Client: The target is the sex pilus assembly and synthesis protein from Vibrio: MKKTLLISGFLISSLGLAAPSYAVNEKDCAIWLCLPQGFPSGCGDAKSAFKDRLKKFKPPLPDFGQCIVKDAPIQGATMTSRETPAARMQDGSFIDGQKCVRYVDSGGQDHQLIWEPKGCVSTWYFTETFMDGQKYGNKYYYQR

The starting minibinder is: GIREYLLSMDKEGEVHSFDANGNPAEVSPESRAVARRIFMEAREKGLSEEEVEELIERYAPLVPKIVKIEPGFIGKGKLVFSVYEEQ

Structure prediction before any mutation:
Amino acid sequence: MKKTLLISGFLISSLGLAAPSYAVNEKDCAIWLCLPQGFPSGCGDAKSAFKDRLKKFKPPLPDFGQCIVKDAPIQGATMTSRETPAARMQDGSFIDGQKCVRYVDSGGQDHQLIWEPKGCVSTWYFTETFMDGQKYGNKYYYQR
Amino acid sequence: GIREYLLSMDKEGEVHSFDANGNPAEVSPESRAVARRIFMEAREKGLSEEEVEELIERYAPLVPKIVKIEPGFIGKGKLVFSVYEEQ
């Protein structure tokens, strides 16, 4: 059983109680404007909010519907996003669509950590955004 | 803090766990049981990557100390996990 908190409905007497949660988080919603441009000058608050979401294991972007009221990039449009892993390679390149997986080979030498694909050093991610189903802005790569 | 464990299951169905440096380390019994359940189901049914992720979302919340289970898909059909536990 899932419960969306409805405003109690009988509230005129309950001043100051609740603001809708999605009207409050402007810094998170600004990520929709800033990420596709690579967080240019003026996007410092959005970038900080983005990094905080990653640190807390949240999606990189908030639900777009919660942002329509205030900071939508284009009014009347629908935006979506997709986060995709990318293996960061020793030469600084990325292999999109793959993680850099660490594991111990059970048939190998004790304590031998293996990275797959060969030559990878870490898993990065990138986010793409879409406006009405069309690619919008640029991919943005980051670590979690 | 949060500690990472690297888990795999051998052909006999035994789960092996290691710390982030590849040294043997015991993940909690609860996390081991969840991981083993997912490993077994994935092997028995030939689950896709998306189906494994769905099982993770279903079972990981049953163990409060699990922060995240990150699956790793290696080669053709080998599944491993990174299990992040709150201490």

Consultant: Every structure and binding effect discussed here is computed, not measured.

Client: What does I2->K/L6->P/F18->L do to the binder?

Consultant: Predicted affinity falls sharply, with no reliable pose. In the starting design, our first reference, L6 rests against target R102 and F18 against target V104, while I2 makes no lasting contact. Proline could disrupt the first strand, but the substitutions cannot be judged separately.

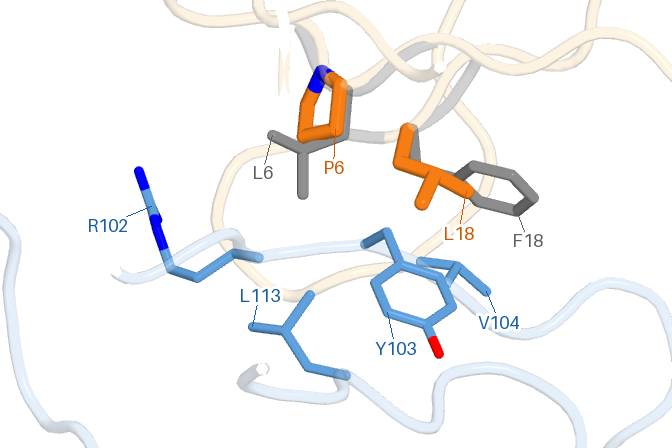
F18->L and L6->P overlaid on the earlier pose near target R102, Y103, V104 and L113, with old side chains gray, new ones orange and target residues blue. The close-ups each come from a single predicted structure, whose polar contacts are dashed; the text goes by what most predictions agree on, which may be fewer bonds.

Client: And A20->S, in a loop?

Consultant: Predicted affinity holds level. Alanine only grazes target R102 and L113; serine keeps no regular contact, and the pose shifts. Those light contacts seem to contribute little.

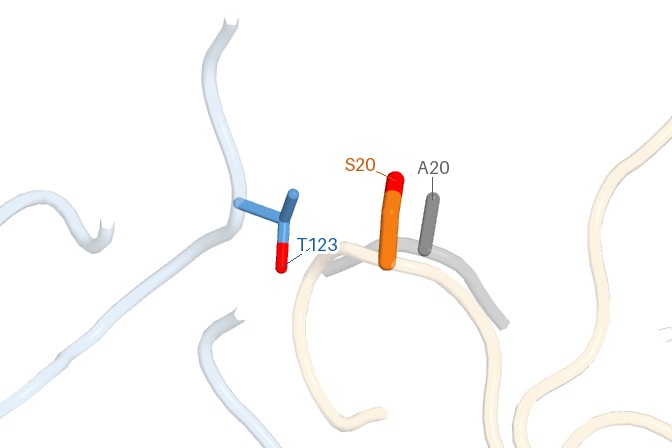
A20->S with target T123, the old binder overlaid on the new pose.

Client: What about I2->Q alone?

Consultant: It brings a steep fall in predicted affinity and leaves the pose uncertain. Since I2 has no stable contact with the target, the interface offers no explanation. Its hydrophobic side chain may support the binder's own fold, which would also fit the lysine variant.

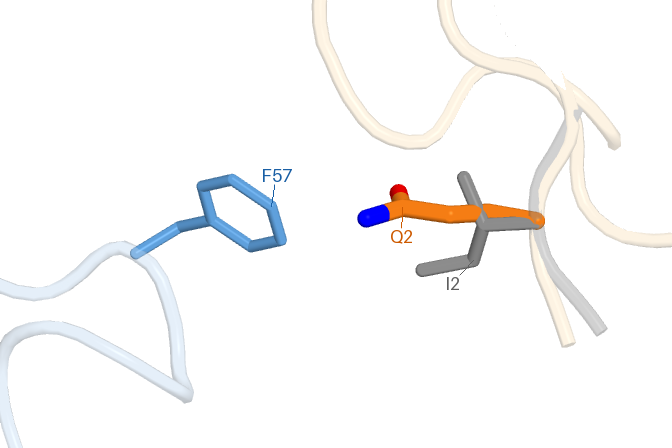
I2->Q overlaid on the earlier pose, with target F57.

Client: How does K78->T fare, on the fourth strand?

Consultant: Predicted affinity falls. Both residues lie against target Y103, but the binder adopts a different pose. Perhaps short, branched threonine needs another arrangement to meet the ring that lysine's long chain reaches.

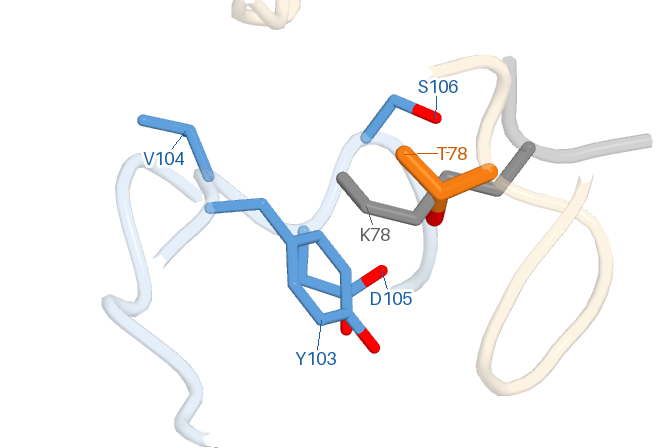
K78->T near target Y103, V104, D105 and S106, the old binder overlaid on the new pose.

Client: Next is F18->M/G22->S/V67->A.

Consultant: Predicted affinity falls a long way, and no dependable pose emerges. The ring against target V104 is gone, as is the loop glycine that brushes V104, H111 and L113. Either could matter, as could V67, though it has no persistent target contact.

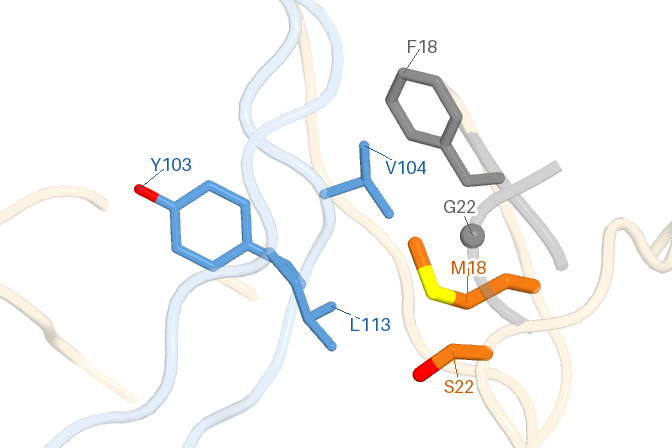
F18->M and G22->S near target Y103, V104 and L113.

Client: What happens with I74->T, on the third strand?

Consultant: Predicted affinity rises sharply, and this variant becomes the reference. Isoleucine sits against target V101 and Y103, whereas threonine keeps only Y103. Meanwhile the binder's second helix engages, with E49 against target K99, and A60 and P61 against target F57. The smaller side chain may let the binder settle so that this helix reaches the target.

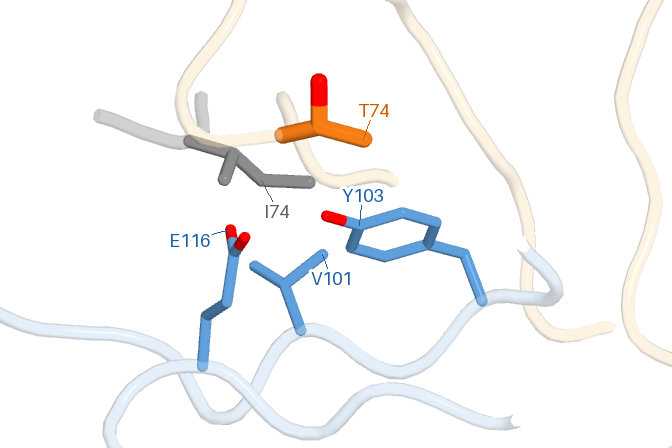
I74->T beside target V101, Y103 and E116.

Client: With T74 in place, what about E57->M/V67->A/G75->A?

Consultant: Predicted affinity rises, so all three carry forward into the reference. Binder E57 hardly reaches target F57, but methionine lies along target K58 and P59, whose hydrocarbon portions suit it. Position 67 still skims target F57, position 75 keeps its backbone hydrogen bond to target E116, and binder E70 stops packing against K99. The methionine contact is a plausible contributor, but no substitution is isolated.

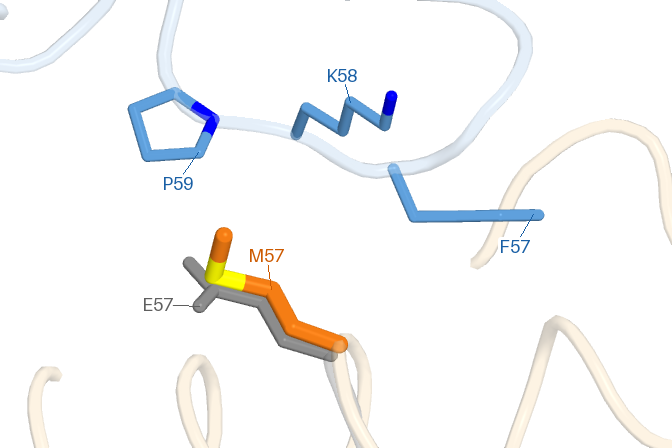
Binder E57->M beside target F57, K58 and P59.

Client: And F18->Y/K68->R/S82->N?

Consultant: There is little change in predicted affinity, and the reference stays. Tyrosine covers target V104 and H111 as phenylalanine does. R68 still leans on target R144 but loses lysine's hydrogen bond to its backbone. N82 bonds to the backbone of target R102, which serine scarcely touches, so gain and loss may cancel.

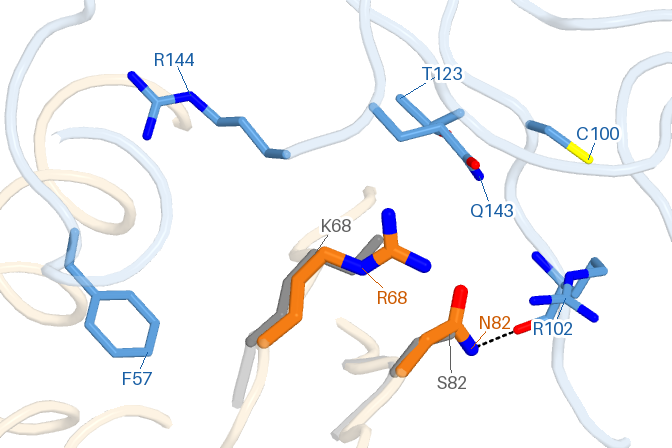
K68->R and S82->N among target F57, C100, R102, T123, Q143 and R144.

Client: What comes of E4->H/F73->G/T74->A?

Consultant: A large fall in predicted affinity, without a trustworthy pose. The variant removes the acid that pairs with target R102 and trims the threonine against Y103. F73 only brushes target V101 and E116, but glycine could loosen its strand. Any of these might be responsible.

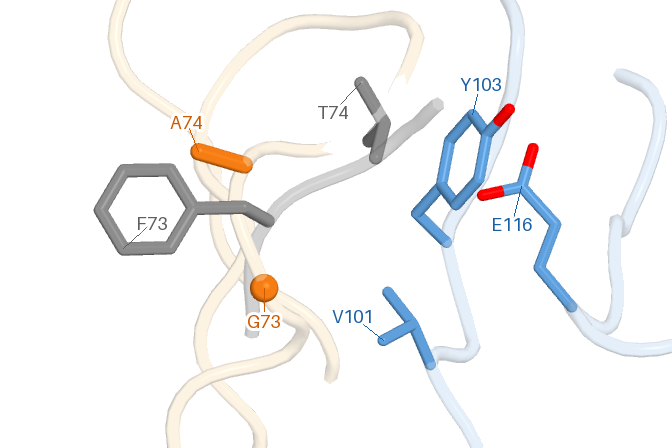
T74->A and F73->G overlaid on the earlier pose near target V101, Y103 and E116.

Client: How about F18->Y/A20->E/A75->S?

Consultant: Predicted affinity stays about where it is. Y18 keeps target V104 but not H111. E20 loses alanine's backbone hydrogen bond to target R102 and merely grazes L113. S75 adds a side-chain hydrogen bond to target E116 alongside the backbone one, and binder E70 packs against K99 again. These trades appear to balance.

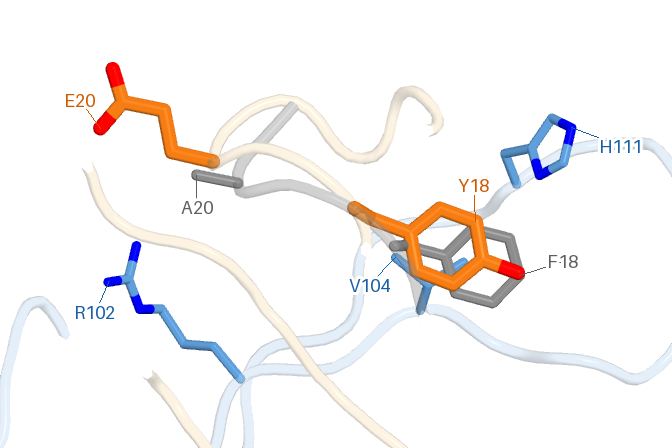
F18->Y and A20->E near target R102, V104 and H111.

Client: And A60->M/K68->V/V80->E?

Consultant: Predicted affinity falls heavily. The pose shifts, and binder M60 and P61 both end up off target F57. V68 meets that ring instead, giving up lysine's hold on target R144. E80 still lies against target Y103, now putting a charge there. Binder L6 gains packing with R102 and E70 trades T123 for K99, but E49 stops packing against K99. Methionine may be too bulky to seat the helix, though it is not tested alone.

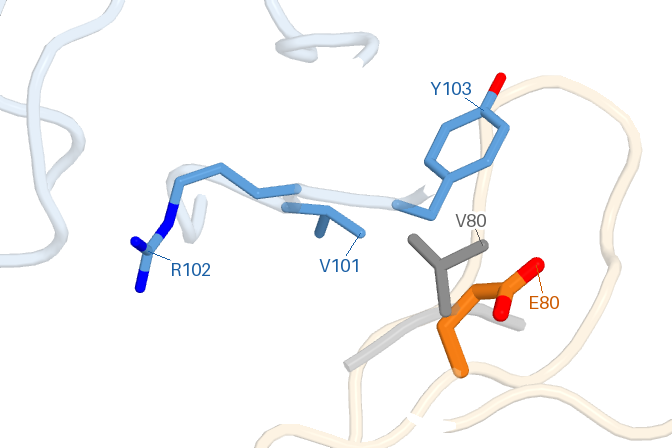
V80->E beside target V101, R102 and Y103.

Client: What does F18->L/A60->L/T74->S give?

Consultant: Much lower predicted affinity, and no pose to rely on. It removes the ring against target V104 and H111, enlarges the alanine against target F57, and takes a methyl from the threonine against Y103. Each could spoil a close fit.

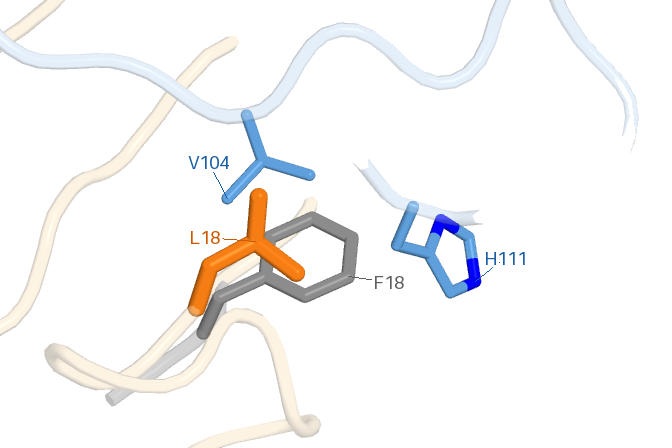
F18->L overlaid on the earlier pose near target V104 and H111.

Client: Then E4->R/E49->D/F73->T?

Consultant: Here predicted affinity falls steeply. R4 packs against target R102, replacing a salt bridge with neighbouring positive charges. D49, shorter than glutamate, loses both packing and salt bridge with target K99. T73 touches V101 and E116 as lightly as phenylalanine does. Binder L6 gains packing with R102, but E70 loses its K99 bridge and T123 packing, and K68 its R144 packing. The broken charge pairs are a likely cause.

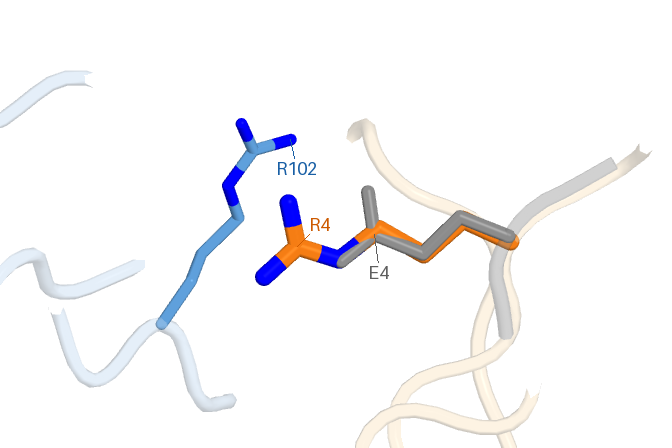
E4->R beside target R102.

Client: What of F18->K/G22->N/F73->G?

Consultant: The fall in predicted affinity is large, and the binder cannot be placed with confidence. A charged chain replaces the ring on target V104 and H111, the nearby loop glycine gains a side chain, and the third strand gains a flexible glycine. Their effects cannot be untangled.

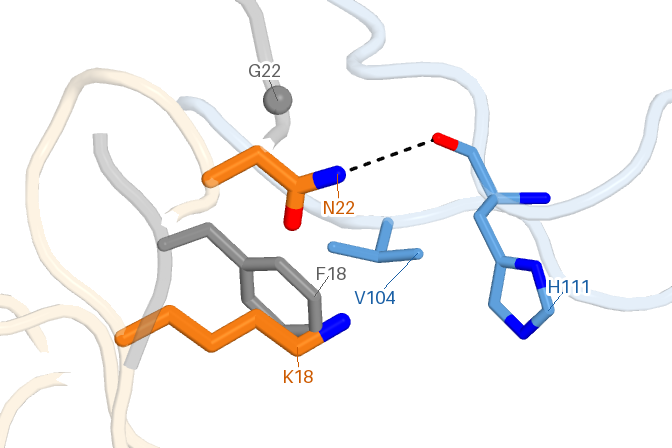
F18->K and G22->N near target V104 and H111.

Client: And E26->P/M57->E/A67->R?

Consultant: Predicted affinity is essentially unchanged. Loop position 26 stays clear of the target, and R67 only skims target K55 and F57. Binder E57 gives up methionine's packing on target K58 and P59, so that contact seems dispensable, unless the other substitutions compensate.

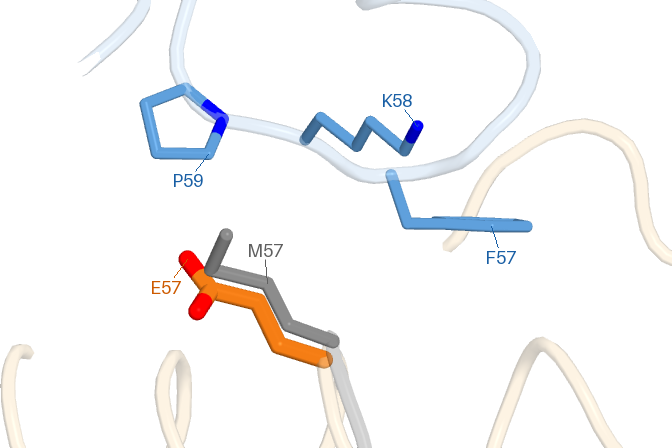
Binder M57->E beside target F57, K58 and P59.

Client: How does L6->Q/F18->M/M57->F turn out?

Consultant: Predicted affinity falls markedly, in a different pose. Q6 packs against target V101 and R102 and hydrogen-bonds to R102, where leucine makes only light contact. M18 leaves V104 and H111 for R102 and L113, and the binder's new F57 loses target K58 and P59. The new bonds apparently cannot replace the earlier arrangement.

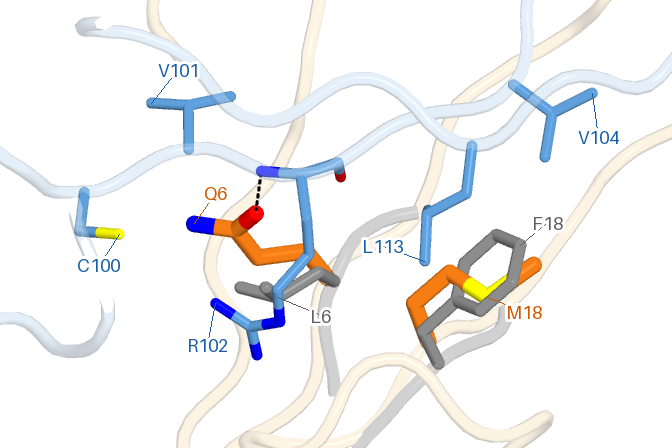
L6->Q and F18->M near target C100, V101, R102, V104 and L113, the old binder overlaid on the new pose.

Client: What about V27->I/M57->E/P71->V?

Consultant: Predicted affinity falls substantially. Position 27 remains off the interface, and V71 keeps proline's backbone hydrogen bond to target K99. Binder L6, E70 and S82 gain contacts with target R102, but the helix loses its packing on target K99, F57, K58 and P59. Since M57->E is tolerated in another combination, the loss of proline's rigidity is a suspect, though an unproven one.

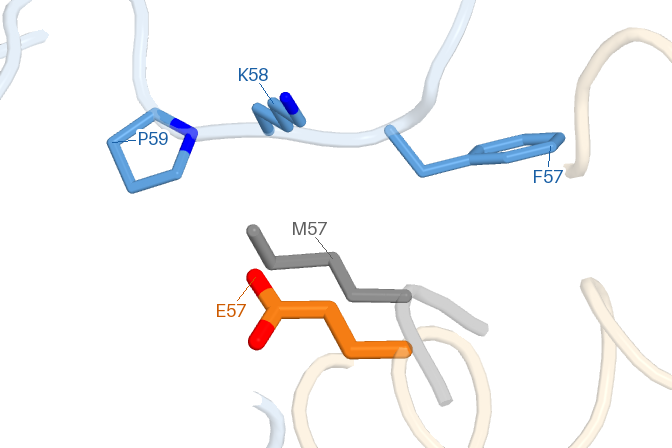
Binder M57->E with target F57, K58 and P59.

Client: And L6->Q/G22->I/E49->V?

Consultant: This gives a major fall in predicted affinity. The pose changes: I22 lies against target C100, R102, W115 and V121, away from glycine's place by V104, H111 and L113. Q6 bonds to the C100 backbone and rests on V101, while V49 loses K99. Added bulk at 22 and the missing acid may both disfavor the reference pose.

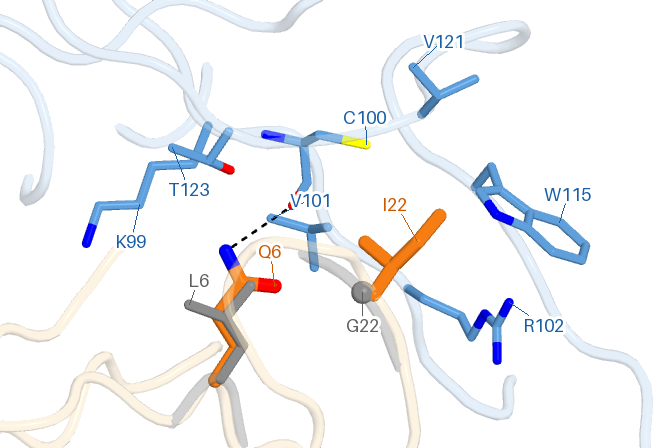
G22->I and L6->Q near target K99, C100, V101, R102, W115, V121 and T123, the old binder overlaid on the new pose.

Client: What does F18->Y do alone?

Consultant: Predicted affinity hardly moves. Tyrosine stays against target V104 and loses H111, suggesting that the ring on V104 is the more useful contact and that the added hydroxyl is tolerated.

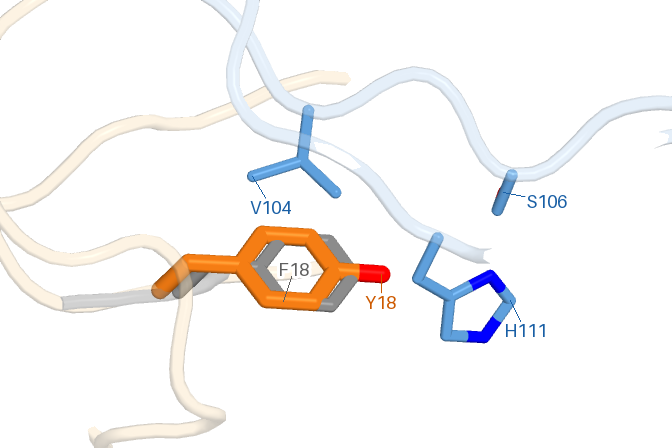
F18->Y near target V104, S106 and H111.

Client: Which design is best overall?

Consultant: The one carrying E57->M/V67->A/I74->T/G75->A, with a confidently modelled interface and predicted affinity far above the start: GIREYLLSMDKEGEVHSFDANGNPAEVSPESRAVARRIFMEAREKGLSEEEVEELIMRYAPLVPKIAKIEPGFTAKGKLVFSVYEEQ

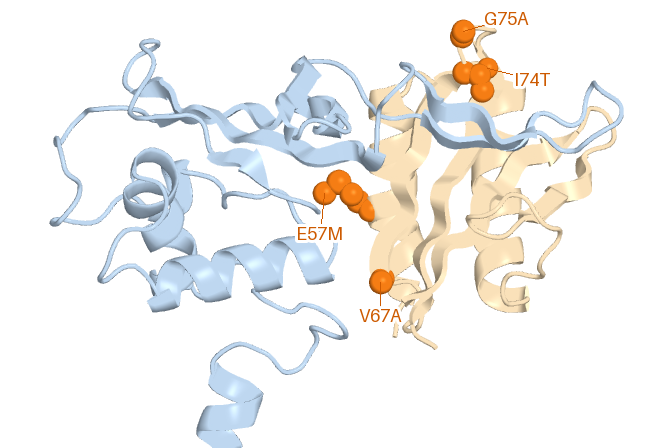
The final complex, with the target pale blue, the binder pale orange and side chains differing from the start as orange spheres.

Client: So what does this target want from a binder?

Consultant: The predictions favor acids facing its positive residues: binder E4 at target R102, and E49, E53 and E70 around K99, with E70 also meeting T123 and Y125. They favor phenylalanine or tyrosine at binder 18 against target V104, and T74 and V80 against Y103; threonine at 74 is the clearest single gain. Compact A60 and P61 cover target F57, and K68 holds R144. Backbone hydrogen bonds from binder 20, 71 and 75 reach target R102, K99 and E116, while M57 on target K58 and P59 appears optional.

The predictions disfavor glutamine at binder 2 and, in the starting design, threonine at 78. On weaker evidence from combined substitutions, they also argue against losing the acids at 4 and 49 or the ring at 18, enlarging G22 or A60, shrinking T74, and replacing L6, P71 or F73.